A helical minibinder against a Verrucomicrobiota tetratricopeptide repeat protein

The starting design is an 88-residue minibinder that lays its third and fourth helices against the N-terminal end of its target, a tetratricopeptide repeat protein from Verrucomicrobiota. Every structure and every effect on binding described here comes from computation, not experiment.

Target sequence, possibly one domain of the protein: MNELERRILAAQGYVELGLHEEAREELARLPAAAAERVDVIELAVLCHMGDQRWAEALVLTQKLCLLEPDEPGGFIHAAYCLHELGHTTEALDLLARGPASLRTKPVYYYNLGCYLACLGQDEKALRLLKQSFEMDGSLRSHARKDPDLNRLRSSLEKP

Starting binder: SIEEDVEELIDLILSEPPFEETEKLIKGIRELFSKIMYQVRVLGKDNKQEIINLNKPLSREVFDILVKRQSDKVIIMFLEIYRKALNS

A model of the two together, with the target as the first chain:
């Protein structure tokens, strides 16, 4: 394995273990040309999001959306960052206008539901959240602790 | 104990081993995660992520030292073993 590949592997491992500063240090040692690689940008996004640096992550997610316009990951991350920055209407619009590949992901329906709930559209939010639970049952457990869903808690406890 | 296994792994990683020591490192990593997953079995599968998170600082210490030694094969195997435990 060459030095570039080794540093990307180390950064990936650090991200998986939640060591975001160590991951950033590995990424910072990469040649400048490597900063344009999709895998490197994704790791940098995950580092920023893990440290709740939403504005920094958002810039990089927009780059991912341009580089891979049909992939769902960049759009999901960008919308999440927008929402955390208080721009929930923009987050909703971004996902709604995103690529068709988003519609195969349970997290797409879950996040739309959360954004709609925060915007006061409770009936639409519940329908999307329940769809996400049908696609991936583990999201129901996640929803129980999600602060975005506090007002909907009792409605979500029903099968 | 898991802490004793981590100390032994760190000592082994910091030594200058021949290629046979790489196999000892991989065996030690497998034994570490086997003990962590035994805790999951004893305390229940619903506690799996919590138990992994409680042992995560020790796993982080081992991984950081592996990266500093730049042992490609052992780093790859560590991540494969970790992912398998996380997904089991």
């Amino acid at each position: 394995m060459n030095e570039l590949e080794r540093r990307i592997l180390a950064a990936q491992g650090y991200v998986e273990l939640g060591l975001h500063e160590e991951a950033r240090e590995e990424l910072a040692r990469l040649p400048a040309a490597a900063a344009e690689r999709v895998d490197v940008i994704e790791l940098a996004v995950l580092c920023h999001m893990g440290d709740q640096r939403w504005a920094e992550a958002l810039v990089l997610t927009q780059k991912l959306c341009l580089l891979e316009p049909d992939e769902p990951g960049g759009f999901i991350h960008a919308a999440y960052c927008l929402h955390e920055l208080g721009h929930t209407t923009e987050a909703l619009d971004l996902l709604a206008r995103g690529p068709a590949s988003l519609r195969t992901k349970p997290v797409y329906y879950y996040n739309l539901g959360c954004y709609l709930a925060c915007l006061g559209q409770d009936e639409k939010a519940l329908r999307l959240l329940k769809q996400s639970f049908e696609m991936d049952g583990s999201l129901r457990s996640h929803a129980r602790k999600d602060p975005d869903l506090n007002r909907l808690r009792s409605s979500l406890e029903k099968p | 104990s898991i802490e004793e296994d981590v100390e032994e792994l760190i000592d082994l990683i910091l030594s200058e081993p021949p290629f046979e020591e790489t196999e000892k490192l991989i065996k030690g990593i497998r034994e570490l995660f086997s003990k962590i997953m035994y805790q999951v079995r004893v305390l229940g599968k619903d506690n799996k992520q919590e138990i992994i998170n409680l042992n995560k600082p020790l796993s982080r210490e081992v991984f950081d030292i592996l990266v500093k030694r730049q042992s490609d094969k052992v780093i790859i195997m560590f991540l494969e073993i970790y992912r398998k435990a996380l997904n089991s």

The binder's F63, V67, I75, I76, L79 and Y82 cover a largely nonpolar stretch of target helix made of L9, A10, G13, Y14 and L17. Polar contacts surround it. The binder's R60 hydrogen-bonds to the backbone of target L17 and lies against L17 and L19, while its D64 hydrogen-bonds to target Y14. Binder D72 and R83 form salt bridges with target R6 and E16, respectively. Each variant is made from the working design, the best so far, and compared with it.

Grafting R60W onto helix 3 of the starting design greatly loosens its predicted grip. The variant has no reliable docked position, so there are no new contacts to inspect. Tryptophan probably cannot replace a long, flexible arginine that lies along the target's leucines and ends in a hydrogen-bonding tip. R60 stays.

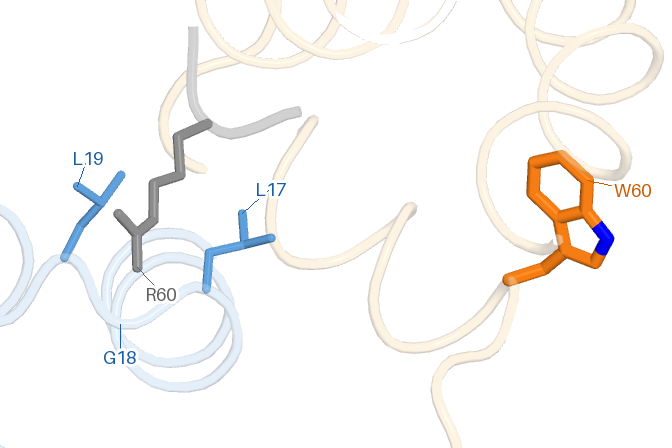
R60W, overlaid on the earlier pose near target L17, G18 and L19, with the old side chain gray, the new one orange and target residues blue. Throughout, dashed lines are the polar contacts of just the one model drawn; the description keeps to bonds found in a majority of the models.

The sequence containing D64T, also in helix 3, is predicted to bind more tightly. Yet threonine gives up the hydrogen bond to target Y14 and only grazes Y14 and L19, and binder K56 slips off target L17. The contacts do not explain the gain, though removing a negative charge near target E22 may help. This becomes the working design.

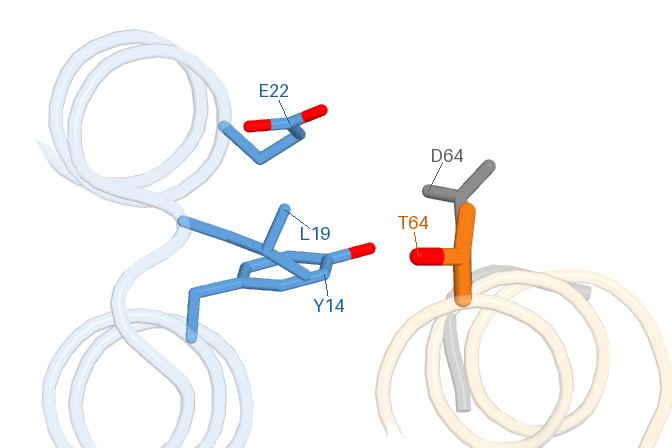
D64T beside target Y14, L19 and E22.

Binding-wise, the variant combining M37Q in helix 2 with T64P and R69H in helix 3 is predicted to be greatly improved. Positions 37 and 69 make no lasting target contact before or after. Proline rests against target Y14, which threonine only brushed, and its nonpolar ring plausibly suits that aromatic face. Binder K56 now reaches target G18 and L19, and S59 meets L17, while V67 leaves Y14. No mutation can be credited alone, and all three are carried forward.

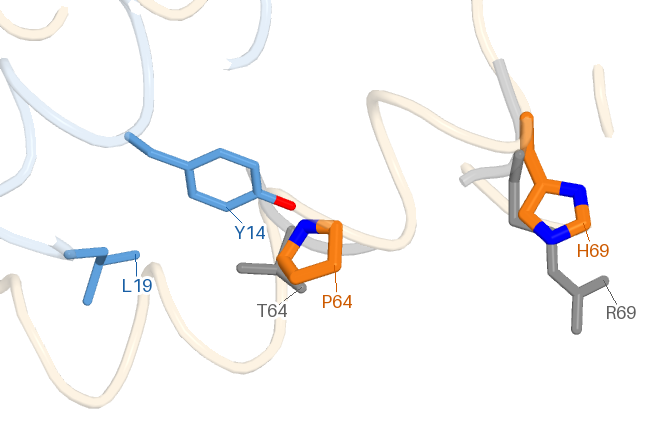
T64P and R69H, with target Y14 and L19.

S71N, in the loop between helices 3 and 4, yields a binder expected to grip less firmly. Both serine and asparagine hardly reach target R6. The differences lie farther off: binder K56 and R60 return to target L17, as in the starting design, and the newly acquired K56 and S59 contacts disappear. The loop may influence how helix 3 seats, so S71 is kept on a prediction the local contacts leave unexplained.

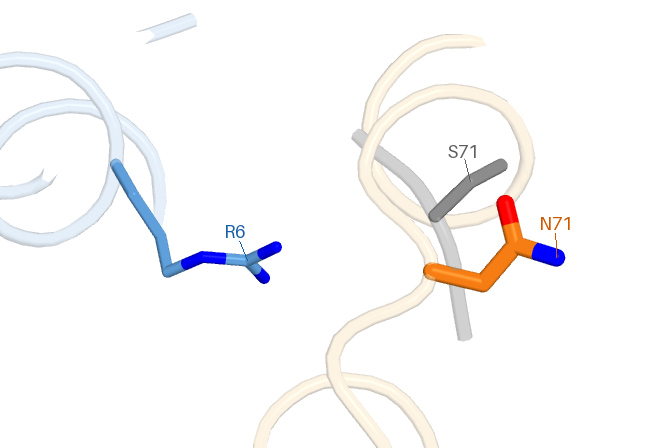
S71N next to target R6.

Computationally, the binder carrying K56G in helix 3 with D72E and F78L in helix 4 binds comparably to the working design. Glycine gives up most of the lysine's contact with target G18 and L19, E72 stays against target M1 and R6 without the salt bridge, and L78 lets go of target L17. Meanwhile, binder loop residues D46 and N47 hydrogen-bond to target S141 and K145. Gains may be offsetting losses, and none of these mutations is kept.

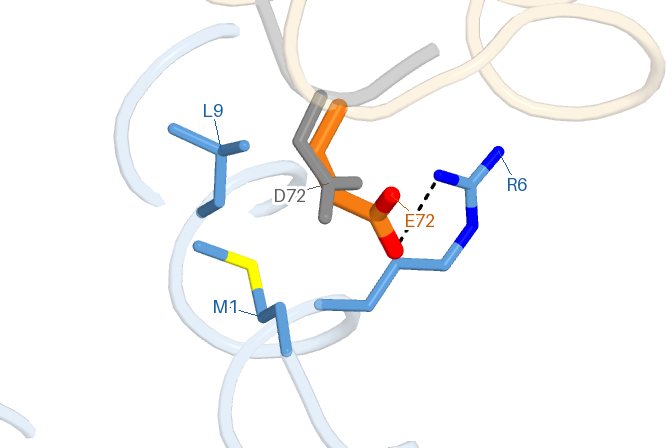
D72E with target M1, R6 and L9.

When N55L and S59F in helix 3 and Y82K in helix 4 are introduced, predicted binding is severely weakened. L55 loses a faint contact with target L17, and K82 trades a hydrogen bond to the backbone of target E16 for a salt bridge with that residue. F59 spreads across target G13, Y14, L17 and L19, where serine touched only L17. At the same time, binder F63, P64 and V67 lose target L17, Y14 and A10, respectively. The new ring may be crowding its neighbors out, although the blame cannot be assigned. The set is dropped.

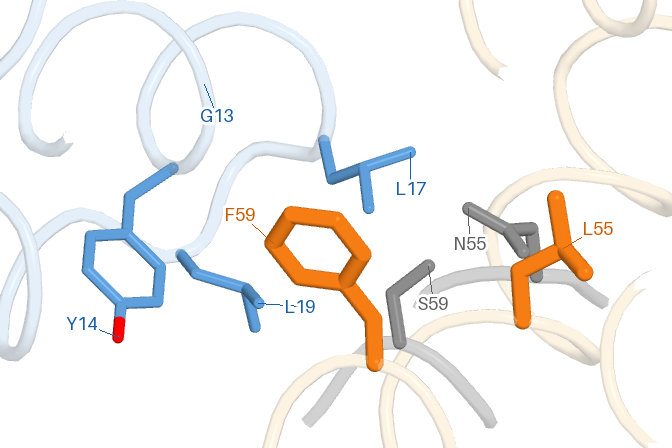
S59F and N55L near target G13, Y14, L17 and L19.

Grafting R60F onto the working design sharply loosens its modelled grip. In this design, the arginine lies on target L19 and forms a salt bridge with E22. Phenylalanine keeps the leucine contact but has no charge to offer, and binder K56 and S59 also lose their contacts. Nonpolar contact alone seems insufficient here, and arginine is retained.

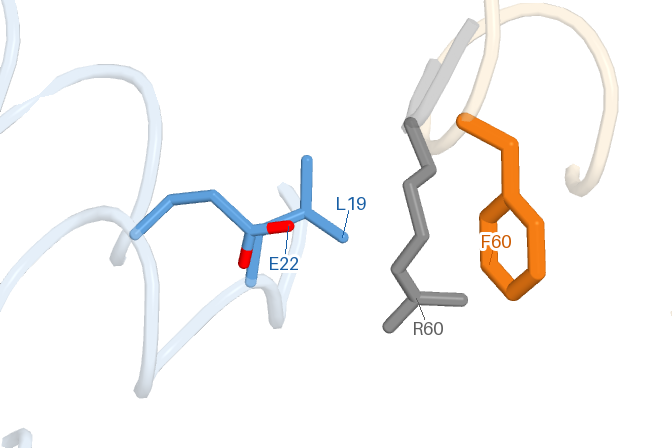
R60F beside target L19 and E22.

The sequence containing V67P, late in helix 3, is predicted to bind far more loosely and is discarded. Valine sits on target A10 and hydrogen-bonds through its backbone to R6, whereas the proline variant finds no convincing placement. Proline lacks an amide hydrogen and, so close to P64, may distort the helix that supports these contacts.

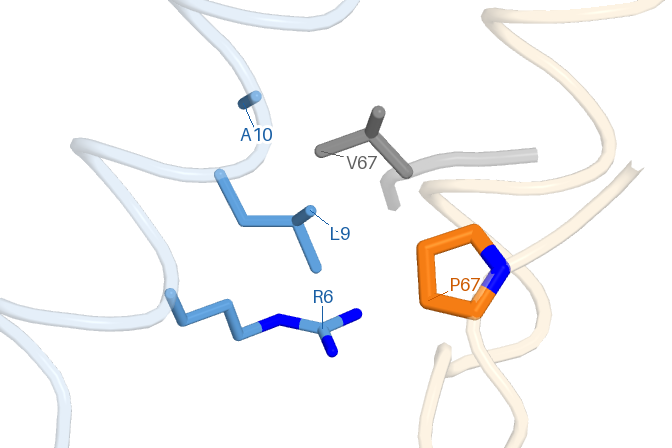
V67P, overlaid on the earlier pose, with target R6, L9 and A10.

Binding-wise, the K56R variant is essentially unchanged in the prediction. Arginine in this helix 3 position still touches target L19 but no longer G18. One long, positive side chain apparently serves about as well as the other, and lysine stays.

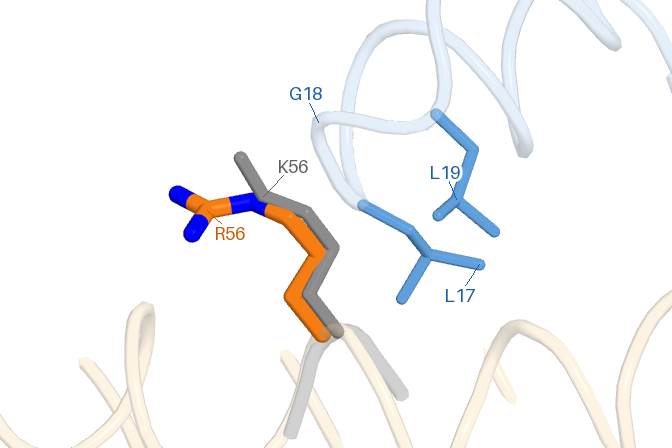
K56R near target L17, G18 and L19.

Combining R60N, F63K and P64I in helix 3 yields a binder expected to grip far less firmly, with no dependable bound arrangement. Together they remove the salt bridge to target E22, the phenyl ring covering target G13, Y14 and L17, and the proline against Y14. Putting a charge on that nonpolar patch is probably costly, but the effects cannot be separated. The working design stands.

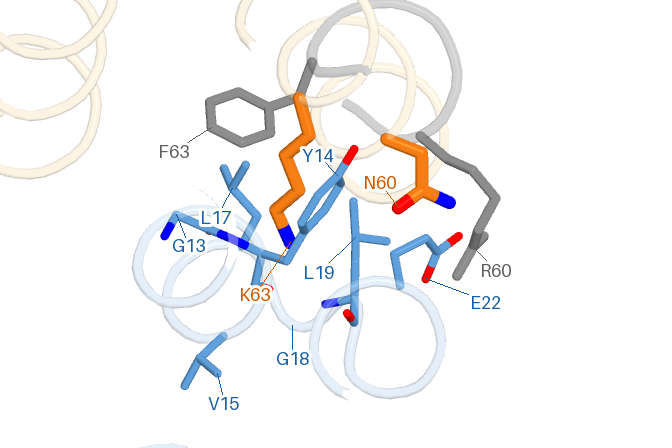
F63K and R60N, overlaid on the earlier pose, with target G13, Y14, L17, L19 and E22.

Computationally, the binder carrying V67Y in helix 3, Q70W in the following loop and Y82I in helix 4 binds much less favorably, and its placement is uncertain. V67 and Q70 had held target R6 through their backbones, while Y82 lay on target L17 and hydrogen-bonded to the backbone of E16. Large aromatics may not fit near R6 and A10, and isoleucine has no hydroxyl. Either could contribute, and all three mutations are set aside.

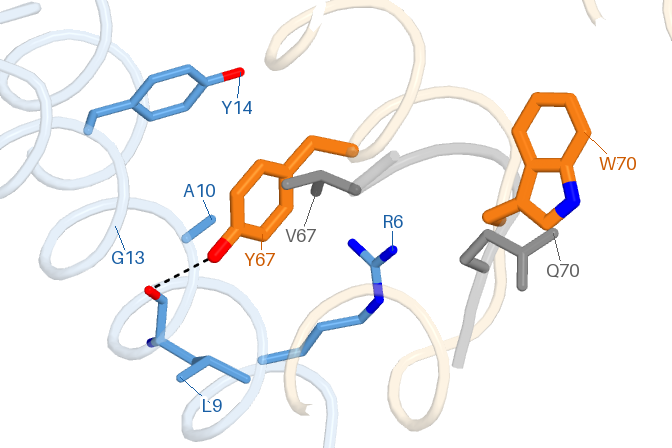
V67Y and Q70W near target R6, L9, A10, G13 and Y14.

When Q37E is introduced into helix 2, predicted binding stays about the same. Neither side chain holds on to the target. Binder D46 and N47 again reach target S141 and K145, and binder Y82 loses its hydrogen bond to target E16, with no evident net benefit. Q37 remains.

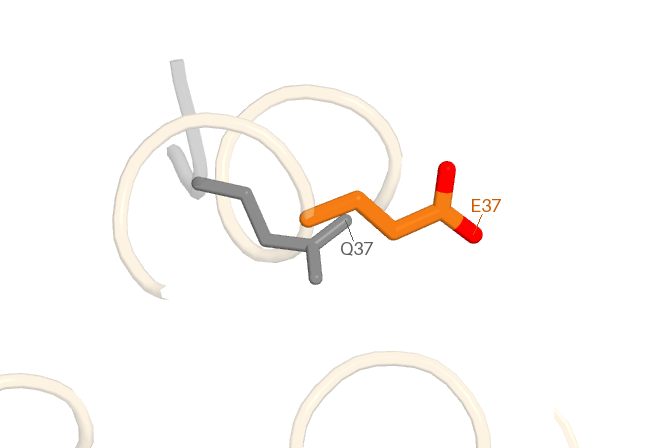
Q37E, with no target residue close enough to draw.

Grafting R60E onto the working design loosens its computed grip drastically. Glutamate only skims target L19 and replaces the salt bridge with a likely repulsion from target E22. Binder K56 and P64 lose their contacts too. Since aromatic and acidic replacements all fare badly, arginine's combination of reach and positive, hydrogen-bonding tip appears to matter, and it stays.

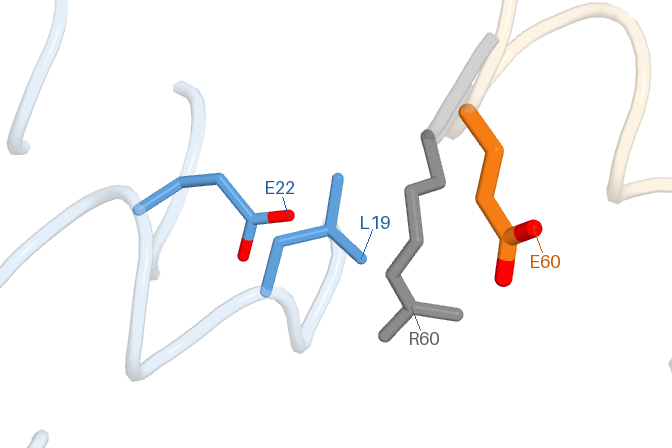
R60E beside target L19 and E22.

The sequence containing K35E, in helix 2, is predicted to bind more tightly, although neither residue makes stable target contact. Binder D46 and N47 gain hydrogen bonds to target S141 and K145, while L79 leaves target L17 and Y82 loses its bond to the E16 backbone. Much the same shift accompanied earlier neutral variants, so it is not a sufficient explanation. The charge reversal may act indirectly. K35E joins the working design.

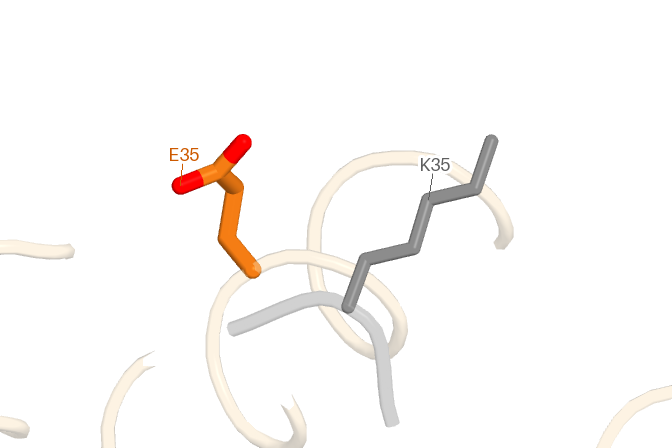
K35E, with no target residue near enough to be shown.

Binding-wise, the S59W variant is predicted to be impaired. Tryptophan touches target L17, just as serine does from this spot on helix 3. Binder Y82 regains its hold on target E16, but I52 loses target L17 and F63 loses A10. As with the variant containing S59F, bulk here seems to disturb neighboring contacts. Serine is kept.

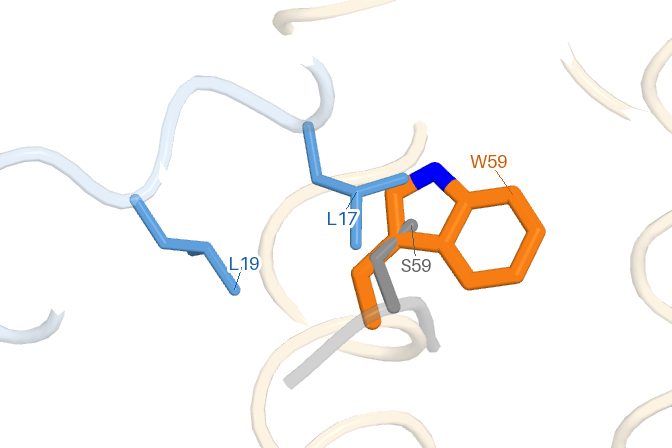
S59W with target L17 and L19.

Combining N47G in the loop before helix 3, P64T within that helix and D72P in helix 4 yields a binder expected to grip much less firmly, with no trustworthy docked structure. The mutations remove the side chains that hydrogen-bond to target K145, rest on Y14 and pair with R6. Threonine at 64 was compatible with docking earlier, so the other changes may contribute, but none is isolated. They are not adopted.

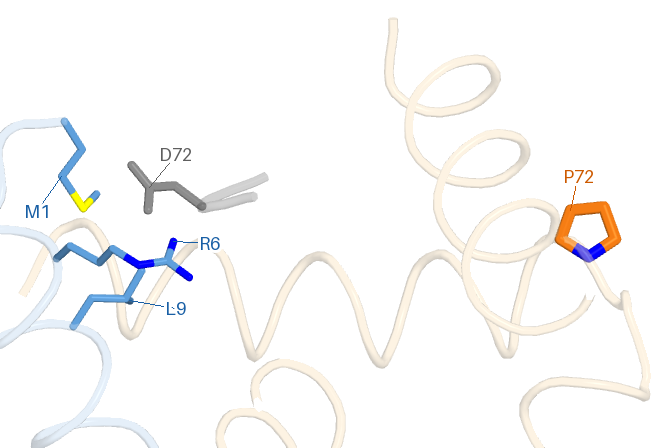
D72P, overlaid on the earlier pose, with target M1, R6 and L9.

The best design overall carries K35E, M37Q, D64P and R69H. It is predicted to bind far better than the start, with a confidently modelled interface.

Final binder: SIEEDVEELIDLILSEPPFEETEKLIKGIRELFSEIQYQVRVLGKDNKQEIINLNKPLSREVFPILVKHQSDKVIIMFLEIYRKALNS

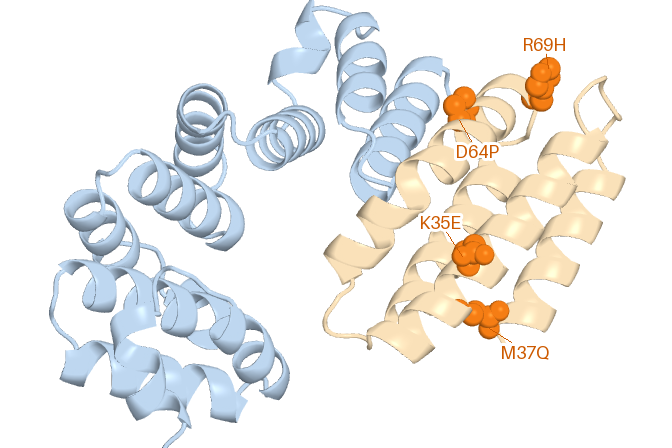
The final complex, with the target pale blue, the binder pale orange and side chains that differ from the start as orange spheres.

The predictions favor a nonpolar core fitted to the target's L9, A10, G13, Y14 and L17. The binder supplies it with aromatic F63, F78 and Y82, aliphatic I52, V67, I75, I76 and L79, and a small serine at 59. At 64, threonine is preferred to aspartate, and the best design places proline there against target Y14. Around this core, the clearest preference is arginine at 60, lying over target L19 and pairing with E22. Binder D72 and R83 complement target R6 and E16, and D46 and N47 reach target S141 and K145, though none of these is tested alone. Position 56 accepts lysine or arginine, and glutamate is favored over lysine at 35, away from the interface. The changes to avoid are aromatic or acidic residues at 60, bulk at 59, proline at 67 and asparagine at 71.